Side-chain choices in a minibinder against a multidrug transporter

How can a small protein cover exposed hydrophobic side chains while also accommodating the charges and backbone groups beside them? That was the problem at this site on a multidrug transporter from unclassified Candidatus Rokubacteria. Nothing was measured at the bench; all structures and effects on binding were computed.

The target sequence, possibly a single domain of the protein: MASILLVLTSSPASANGERALALSESLADQGHILTLCCLQDGVLLGSDRGPRESRSSLDRLLGRGARWVVLSEDLAARGLTLSSRAFPVDHAGVVALLAGAHDRVIGAL

The starting binder, 79 residues long: SINDFELIAVEVESPDLVAFRLRVGDRERTVRVKFKGNEPVEKVVEDEEGRRGLLLMARRPSGEIAAVLPGPYGPRAAN

The predicted pose of the binder on its target:
Amino acid sequence: MASILLVLTSSPASANGERALALSESLADQGHILTLCCLQDGVLLGSDRGPRESRSSLDRLLGRGARWVVLSEDLAARGLTLSSRAFPVDHAGVVALLAGAHDRVIGAL
Amino acid sequence: SINDFELIAVEVESPDLVAFRLRVGDRERTVRVKFKGNEPVEKVVEDEEGRRGLLLMARRPSGEIAAVLPGPYGPRAAN
């Protein structure tokens, strides 16, 4: 069991976004504790504009204790509202997550 | 959309100097960052069309450098 920060930058409707969610679910199935940090088109995760399948995947991840973090600037740029289940951050908040005590960071080098 | 901003490699050149190799559009660039302890750093990068990406960087408690370079912000020129 590890604390893992996953940085999600691709739309859940895209092939890359689908792969990132599949990886996230696989890691959650192994008992890892996930923080999902959504940037760019990744902020479409959970949106009504995205696939139903991705919303269902998110529901399962949140049900397993994943934390859902969203960059506010990217929501605003896309005309999206913050979900009651998500935590907003700014750029400094993203950097704080990268610098945090997570055991592993995926989607960043 | 295709990610035209890509972080290719992170190379530690000294304890406080890190080189980031980036693909920005069709060009490869190197950005060197001097870290002051664990202080976070952010840098704007631009492609040839003026779209911006944001390189966000931090030294993790392990001593490792973590960085993200999400895809470009802002609209591409219409044409």

The target offered a helix bearing H91, V94, V95, L98 and A99, a loop ending in A108 and L109, and a charged helix bearing E73, D74 and R78. At the start, binder L54, L56 and A58 lay against the first helix, while binder L7 and V10 met target L109. Each variant was built from the best design so far, the parent, and compared with it.

1. The first variant combined I to L at position 8 with P to K at position 70, and the predicted result was a gain in binding over the parent. Binder residue 8 only grazed target L109 in either form. P70 had rested on target Q40; lysine kept that contact, reached L71 and formed salt bridges with E73 and D74. Charge pairing was a plausible contributor, although the substitutions were not separated here. Both were carried forward.

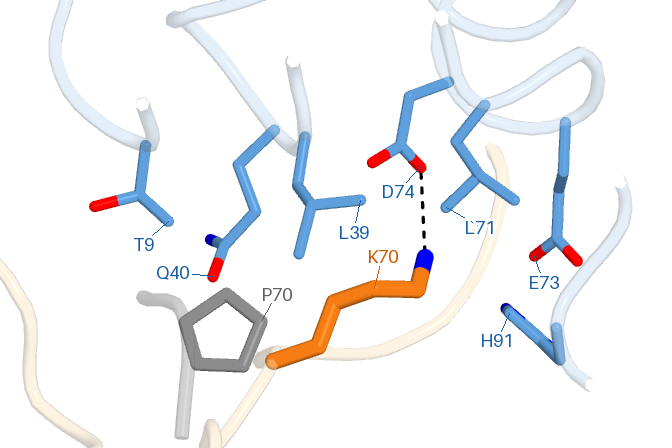
P to K at position 70, with the old side chain in gray, the new one in orange, and target residues including Q40, L71, E73 and D74 in blue. Here and below, any dashes link polar atoms that lie close in one sampled model; some don't hold up in repeat predictions, and the text doesn't count them.

2. Engineering in L to W at position 8 and R to N at position 60 gave the target a far looser predicted partner. No reliable pose emerged. In the parent, L8 hardly met the target, whereas R60 hydrogen-bonded to the backbone of target H102 and lay against V105. Asparagine may have been too short for that job, but the bulky tryptophan could also have interfered.

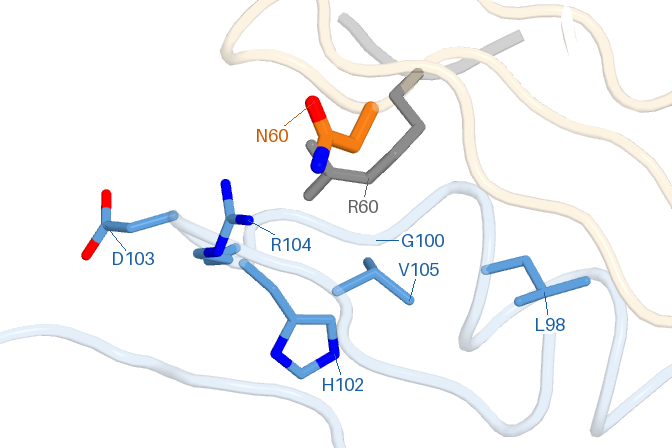
R to N at position 60, beside target H102, D103 and V105.

3. With I to A at position 2 in place, the binder was expected to bind about as well as before. Neither side chain at this loop position held a lasting contact with the target, consistent with the neutral result. The parent was retained.

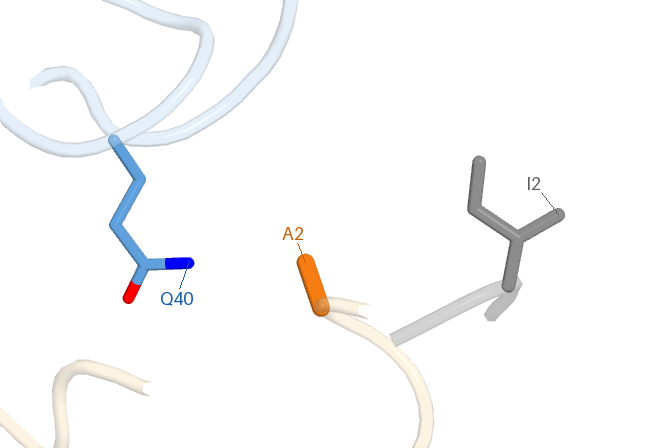
I to A at position 2 near target Q40, with the old binder superimposed on the new pose.

4. For G to R at position 74, the prediction was a gain of affinity. The loop glycine had brushed target E73 and A77, yet arginine found no steady partner. Instead, neighboring binder Y73 settled against target A77 and R78, while binder V68 left target L98. Replacing a flexible glycine may have favored a different loop shape, making the benefit indirect. This variant became the parent.

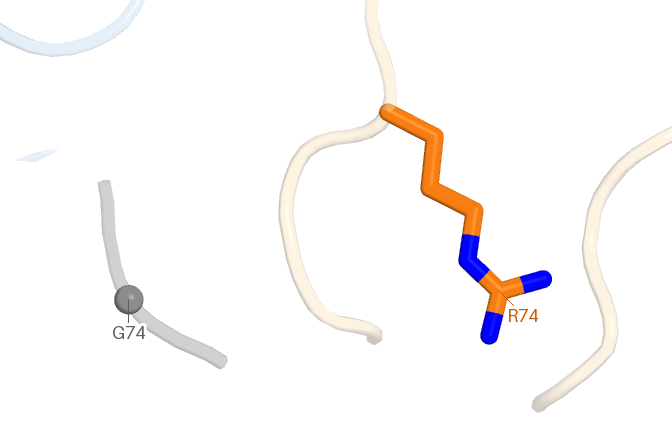
G to R at position 74, with the old binder superimposed on the new pose and no target residue near enough to draw.

5. When E to T at position 42, L to F at position 69 and K to R at position 70 were introduced, predicted binding was greatly weakened. Binder residues 42 and 69 remained peripheral. Arginine kept the salt bridges to target E73 and D74 and hydrogen-bonded to H91. However, binder L56 lost target H91, and binder Y73 lost target A77 and R78. Preserving the charge apparently could not offset the disturbed packing.

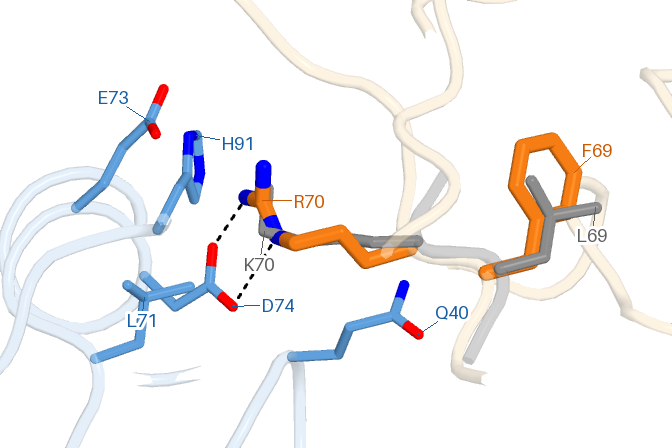
K to R at position 70 and L to F at position 69, with target Q40, E73, D74 and H91.

6. With V to L at position 41, A to V at position 58 and Y to D at position 73, the modelled complex seemed much more loosely bound. Binder residue 41 lost its faint contact with target V95, while V58 still met target L98 and A99. Binder D73 formed a salt bridge with target R78 but also approached the acidic E73 and D74. Repulsion where an aromatic ring had sat was one possible cause, alongside shifts in packing elsewhere.

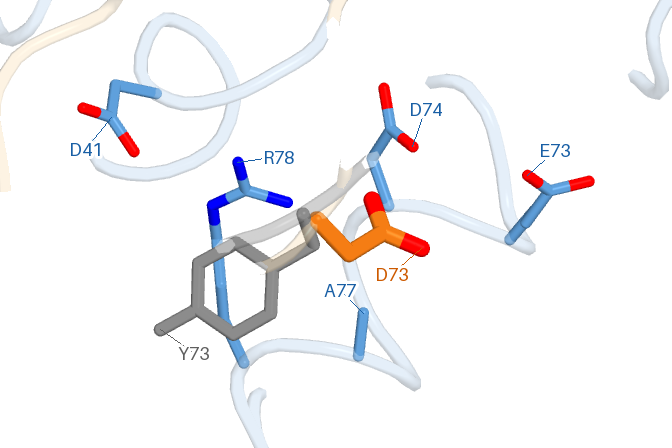
Y to D at position 73, among target E73, D74, A77 and R78.

7. The next variant carried R to K at position 29, K to I at position 70 and Y to V at position 73, and its computed binding roughly matched the parent's. Binder residue 29 stayed off the interface. I70 gave up the salt bridges but met target L39, Q40 and H91, while V73 made only glancing contacts. Binder N3 gained hydrogen bonds to the backbone of target T9 and D41, perhaps compensating. The parent stayed.

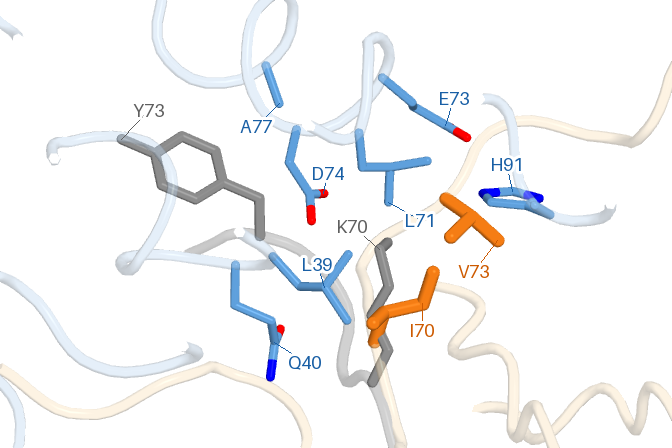
K to I at position 70 and Y to V at position 73, with target L39, Q40, E73 and H91.

8. Building in A to L at position 58, R to K at position 60 and V to R at position 68 made the binder a much weaker predicted partner. Its placement was uncertain, leaving only the old contacts as clues. The substitutions enlarged a small residue facing target L98 and A99, shortened the donor to target H102, and put a charge where valine had met target L39 and A108. Any of these could have hurt.

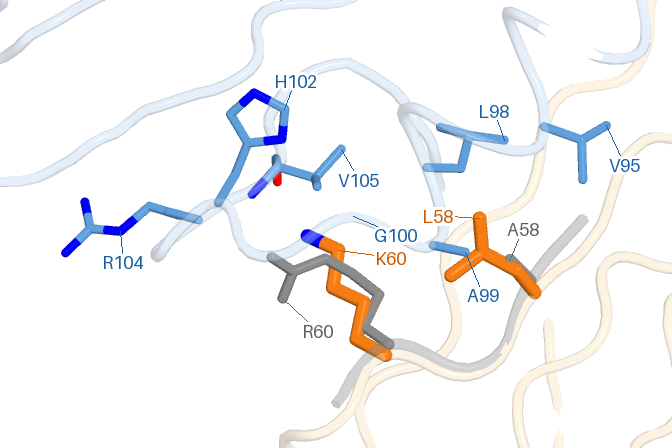
R to K at position 60 and A to L at position 58, overlaid on the earlier pose beside target L98, A99, H102 and V105.

9. Carrying E to R at position 42 and K to P at position 70, the binder was expected to bind far worse, and it had no dependable pose. Binder E42 had only skimmed target H91 and V95, whereas K70 had paired with target E73 and D74. Proline could not supply those salt bridges, though this pair of substitutions left the blame unassigned.

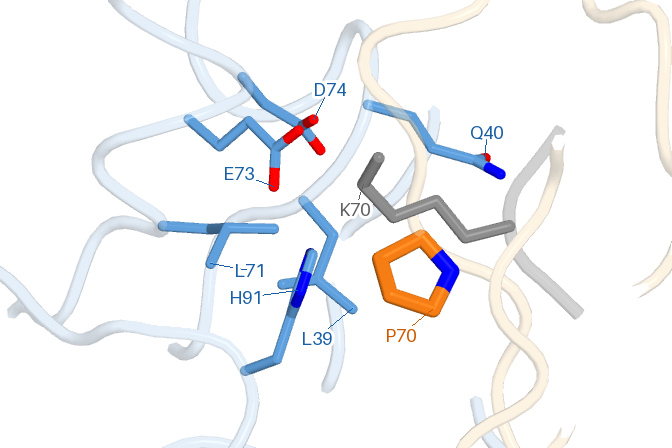
K to P at position 70, with target L39, Q40, E73 and D74.

10. For E to R at position 42 alone, the prediction was a loss of affinity. Arginine lay more fully against target H91 and V95 than glutamate had, and binder V68 regained target L98. But binder Y73 came away from target A77 and R78, suggesting that the added contact carried a cost elsewhere.

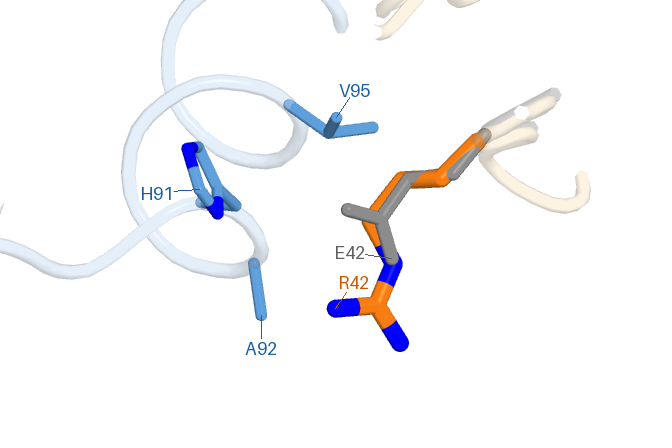
E to R at position 42, beside target H91, A92 and V95.

11. When K to P at position 70 was introduced by itself, modelled binding fell sharply. Of lysine's target partners, proline kept only L71, and binder Y73 again lost target A77 and R78. New hydrogen bonds from binder S1 and N3 to target D41 and Q40 apparently did not compensate. In this parent, lysine seemed to anchor the loop.

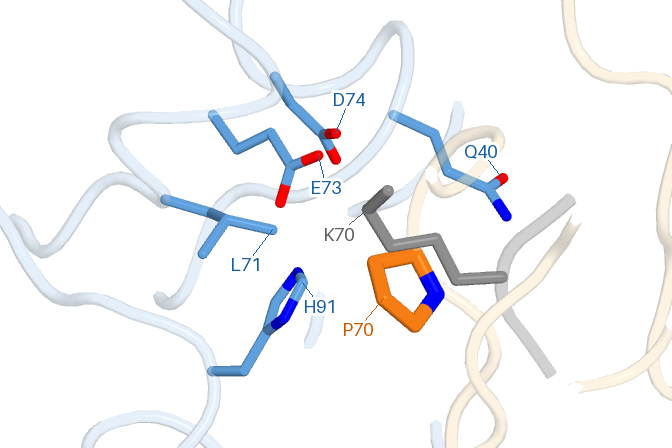
K to P at position 70, with target L71, E73, D74 and H91.

12. With N to S at position 3 and K to P at position 70, the predicted complex looked far looser than the parent's. Binder N3 had held no steady contact in the parent, and serine did not rescue the removal of lysine. Without a trustworthy pose, serine's own effect remained unclear.

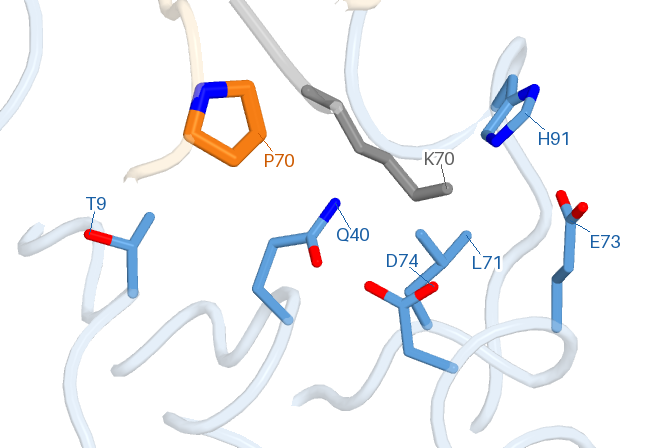
K to P at position 70, with target T9, Q40, E73 and D74.

13. Another variant joined N to H at position 3, A to I at position 66 and V to Y at position 68, and the computed result was a large loss of binding. The new contacts could not be assigned. Binder A66 had fitted against target L98, and V68 against target L39 and A108, so larger side chains may have crowded this strand away from the target.

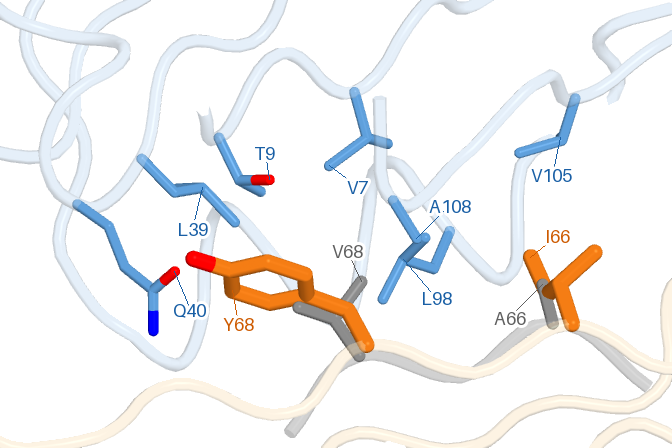
V to Y at position 68 and A to I at position 66, with target V7, L39, L98 and A108.

14. Engineering I to A at position 2 into the current parent, which now carried R74, produced a looser predicted partner. Binder residue 2 still had no stable contact. Binder V68 gained target V7 and L98, but K70 lost target H91 and Y73 lost target A77 and R78. Local contacts did not explain why a previously neutral substitution now mattered.

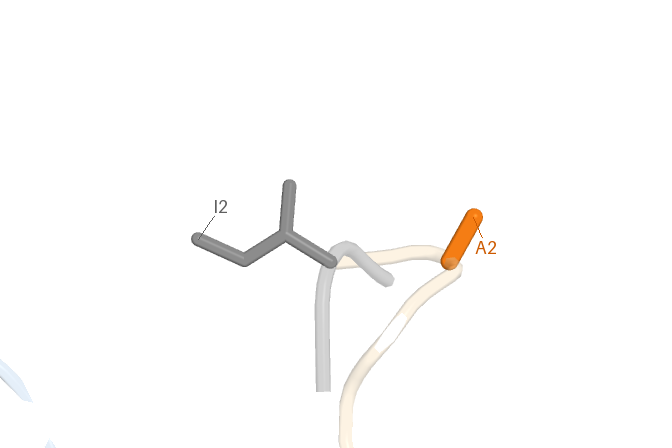
I to A at position 2, with no target residue near enough to draw.

15. With L to Y at position 8, R to M at position 60 and A to G at position 67 in place, binding was expected to be far worse. No pose was convincing. Methionine could not donate arginine's side-chain hydrogen bond to target H102, and glycine may have loosened the strand where binder A67 had paired with the backbone of target L109. The tyrosine's share was unknown.

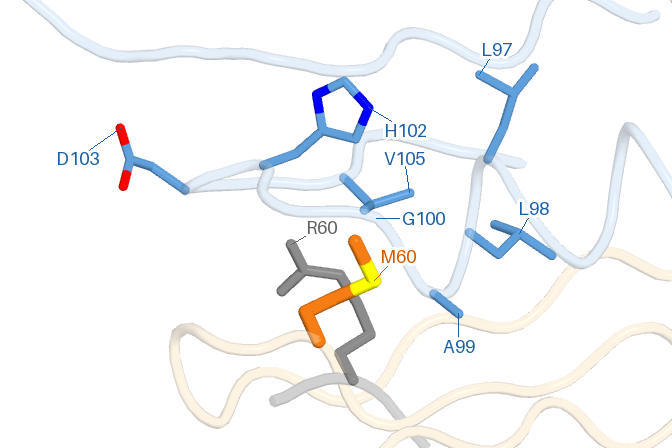
R to M at position 60, with target L98, G100, H102 and V105.

16. For A to L at position 58 alone, the prediction was a large loss of affinity, with no well-defined complex. Alanine's methyl group had nestled against target L98 and A99. Leucine probably needed more room than the gap between binder strand and target helix allowed, however well its hydrophobicity matched.

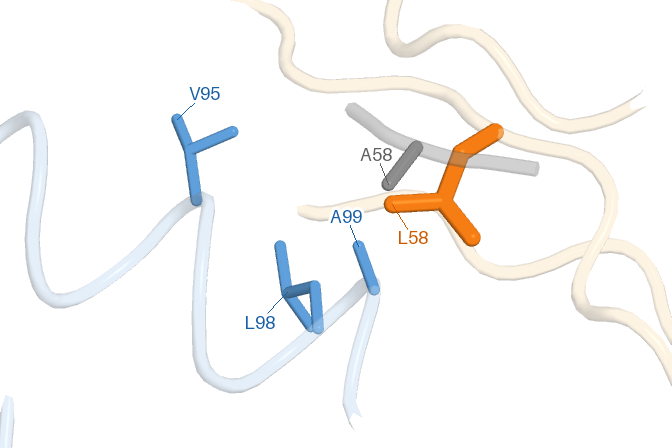
A to L at position 58, facing target V95, L98 and A99.

17. When R to N at position 60 was introduced alone, predicted binding was severely weakened and the binder could not be placed with confidence. Arginine had offered both a long stem to lie on target V105 and a polar tip to reach the H102 backbone. Asparagine can also donate hydrogen bonds, but probably lacked the reach.

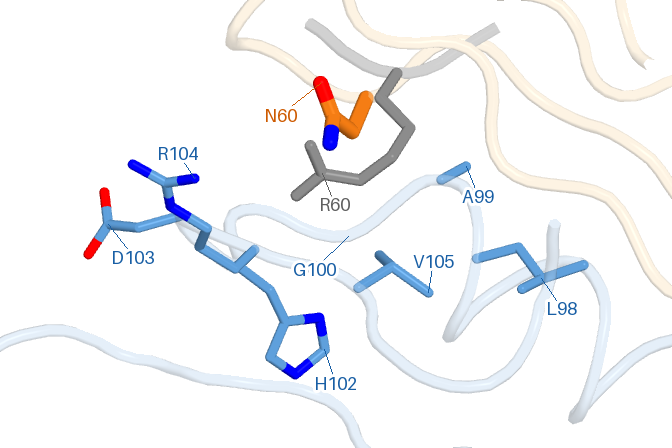
R to N at position 60, with target L98, H102 and V105.

18. With I to A at position 2, E to R at position 42 and K to P at position 70, the modelled complex seemed much more tightly bound. Binder A2 grazed target D41, R42 grazed target A92 and V95, and P70 rested on target L71 and H91 without lysine's salt bridges. Binder Y73 lost target R78, but N3 now lay against target Q40 and hydrogen-bonded to the backbone of T9 and D41. Each substitution had hurt this parent alone, so together they may have allowed a different fit that engaged the binder's amino terminus. All three were kept.

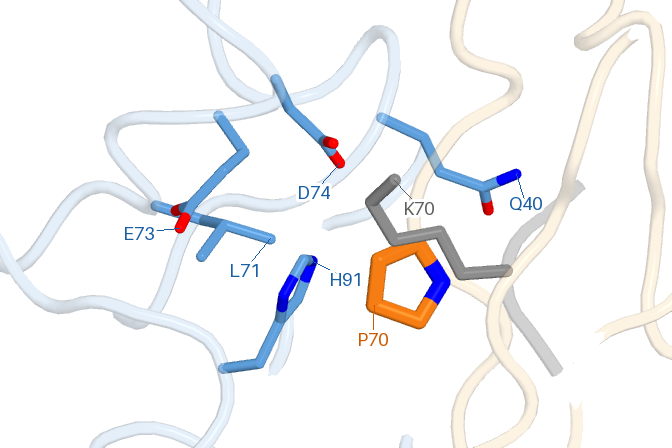
K to P at position 70, with target Q40, L71, E73, D74 and H91.

Variant 18 was the best overall, with far better predicted binding than the start and a confidently modelled interface. It differed from the start by A2, L8, R42 and R74, position 70 having returned to proline.

Its sequence: SANDFELLAVEVESPDLVAFRLRVGDRERTVRVKFKGNEPVRKVVEDEEGRRGLLLMARRPSGEIAAVLPGPYRPRAAN

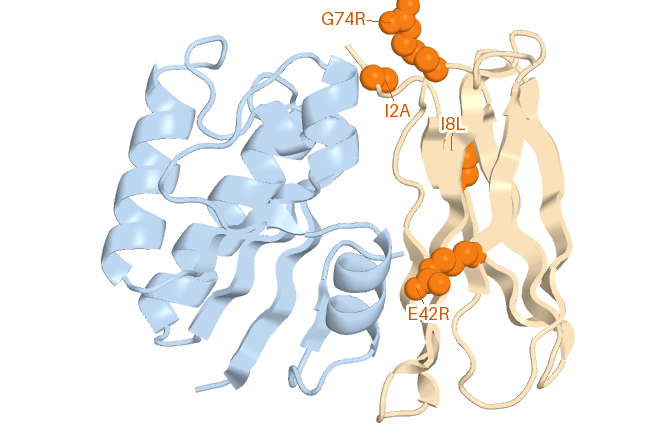
The whole final complex, with the target in pale blue, the binder in pale orange, and side chains that differ from the start as orange spheres.

What, then, did this target want from a binder? The predictions favored a closely fitted hydrophobic face. In the best design, binder L54 and L56 covered the target helix around H91, binder L7 and V10 met target L109, and binder A58, A66 and V68 gathered around target L98. Position 58 favored a small side chain, as positions 66 and 68 may have, though those were changed only in combinations. Position 60 favored arginine, long enough to reach the backbone of target L98 and H102.

At the polar edge, the predictions supported two arrangements. One used binder K70 to pair with target E73 and D74. The better one used P70 together with A2 and R42: binder N3 bonded to the target backbone, the backbone of binder G71 bonded to target D74 and R78, and binder Y73 combined ring packing with hydrogen bonds to target D74 and H91. Both included binder R74, whose benefit appeared indirect.

The predictions argued against leucine at binder position 58, asparagine at 60 and, less certainly, an acid at 73 or bulk or charge at 68. They also disfavored giving up the K70 salt bridges without compensating contacts, a trade whose value depended on the accompanying substitutions.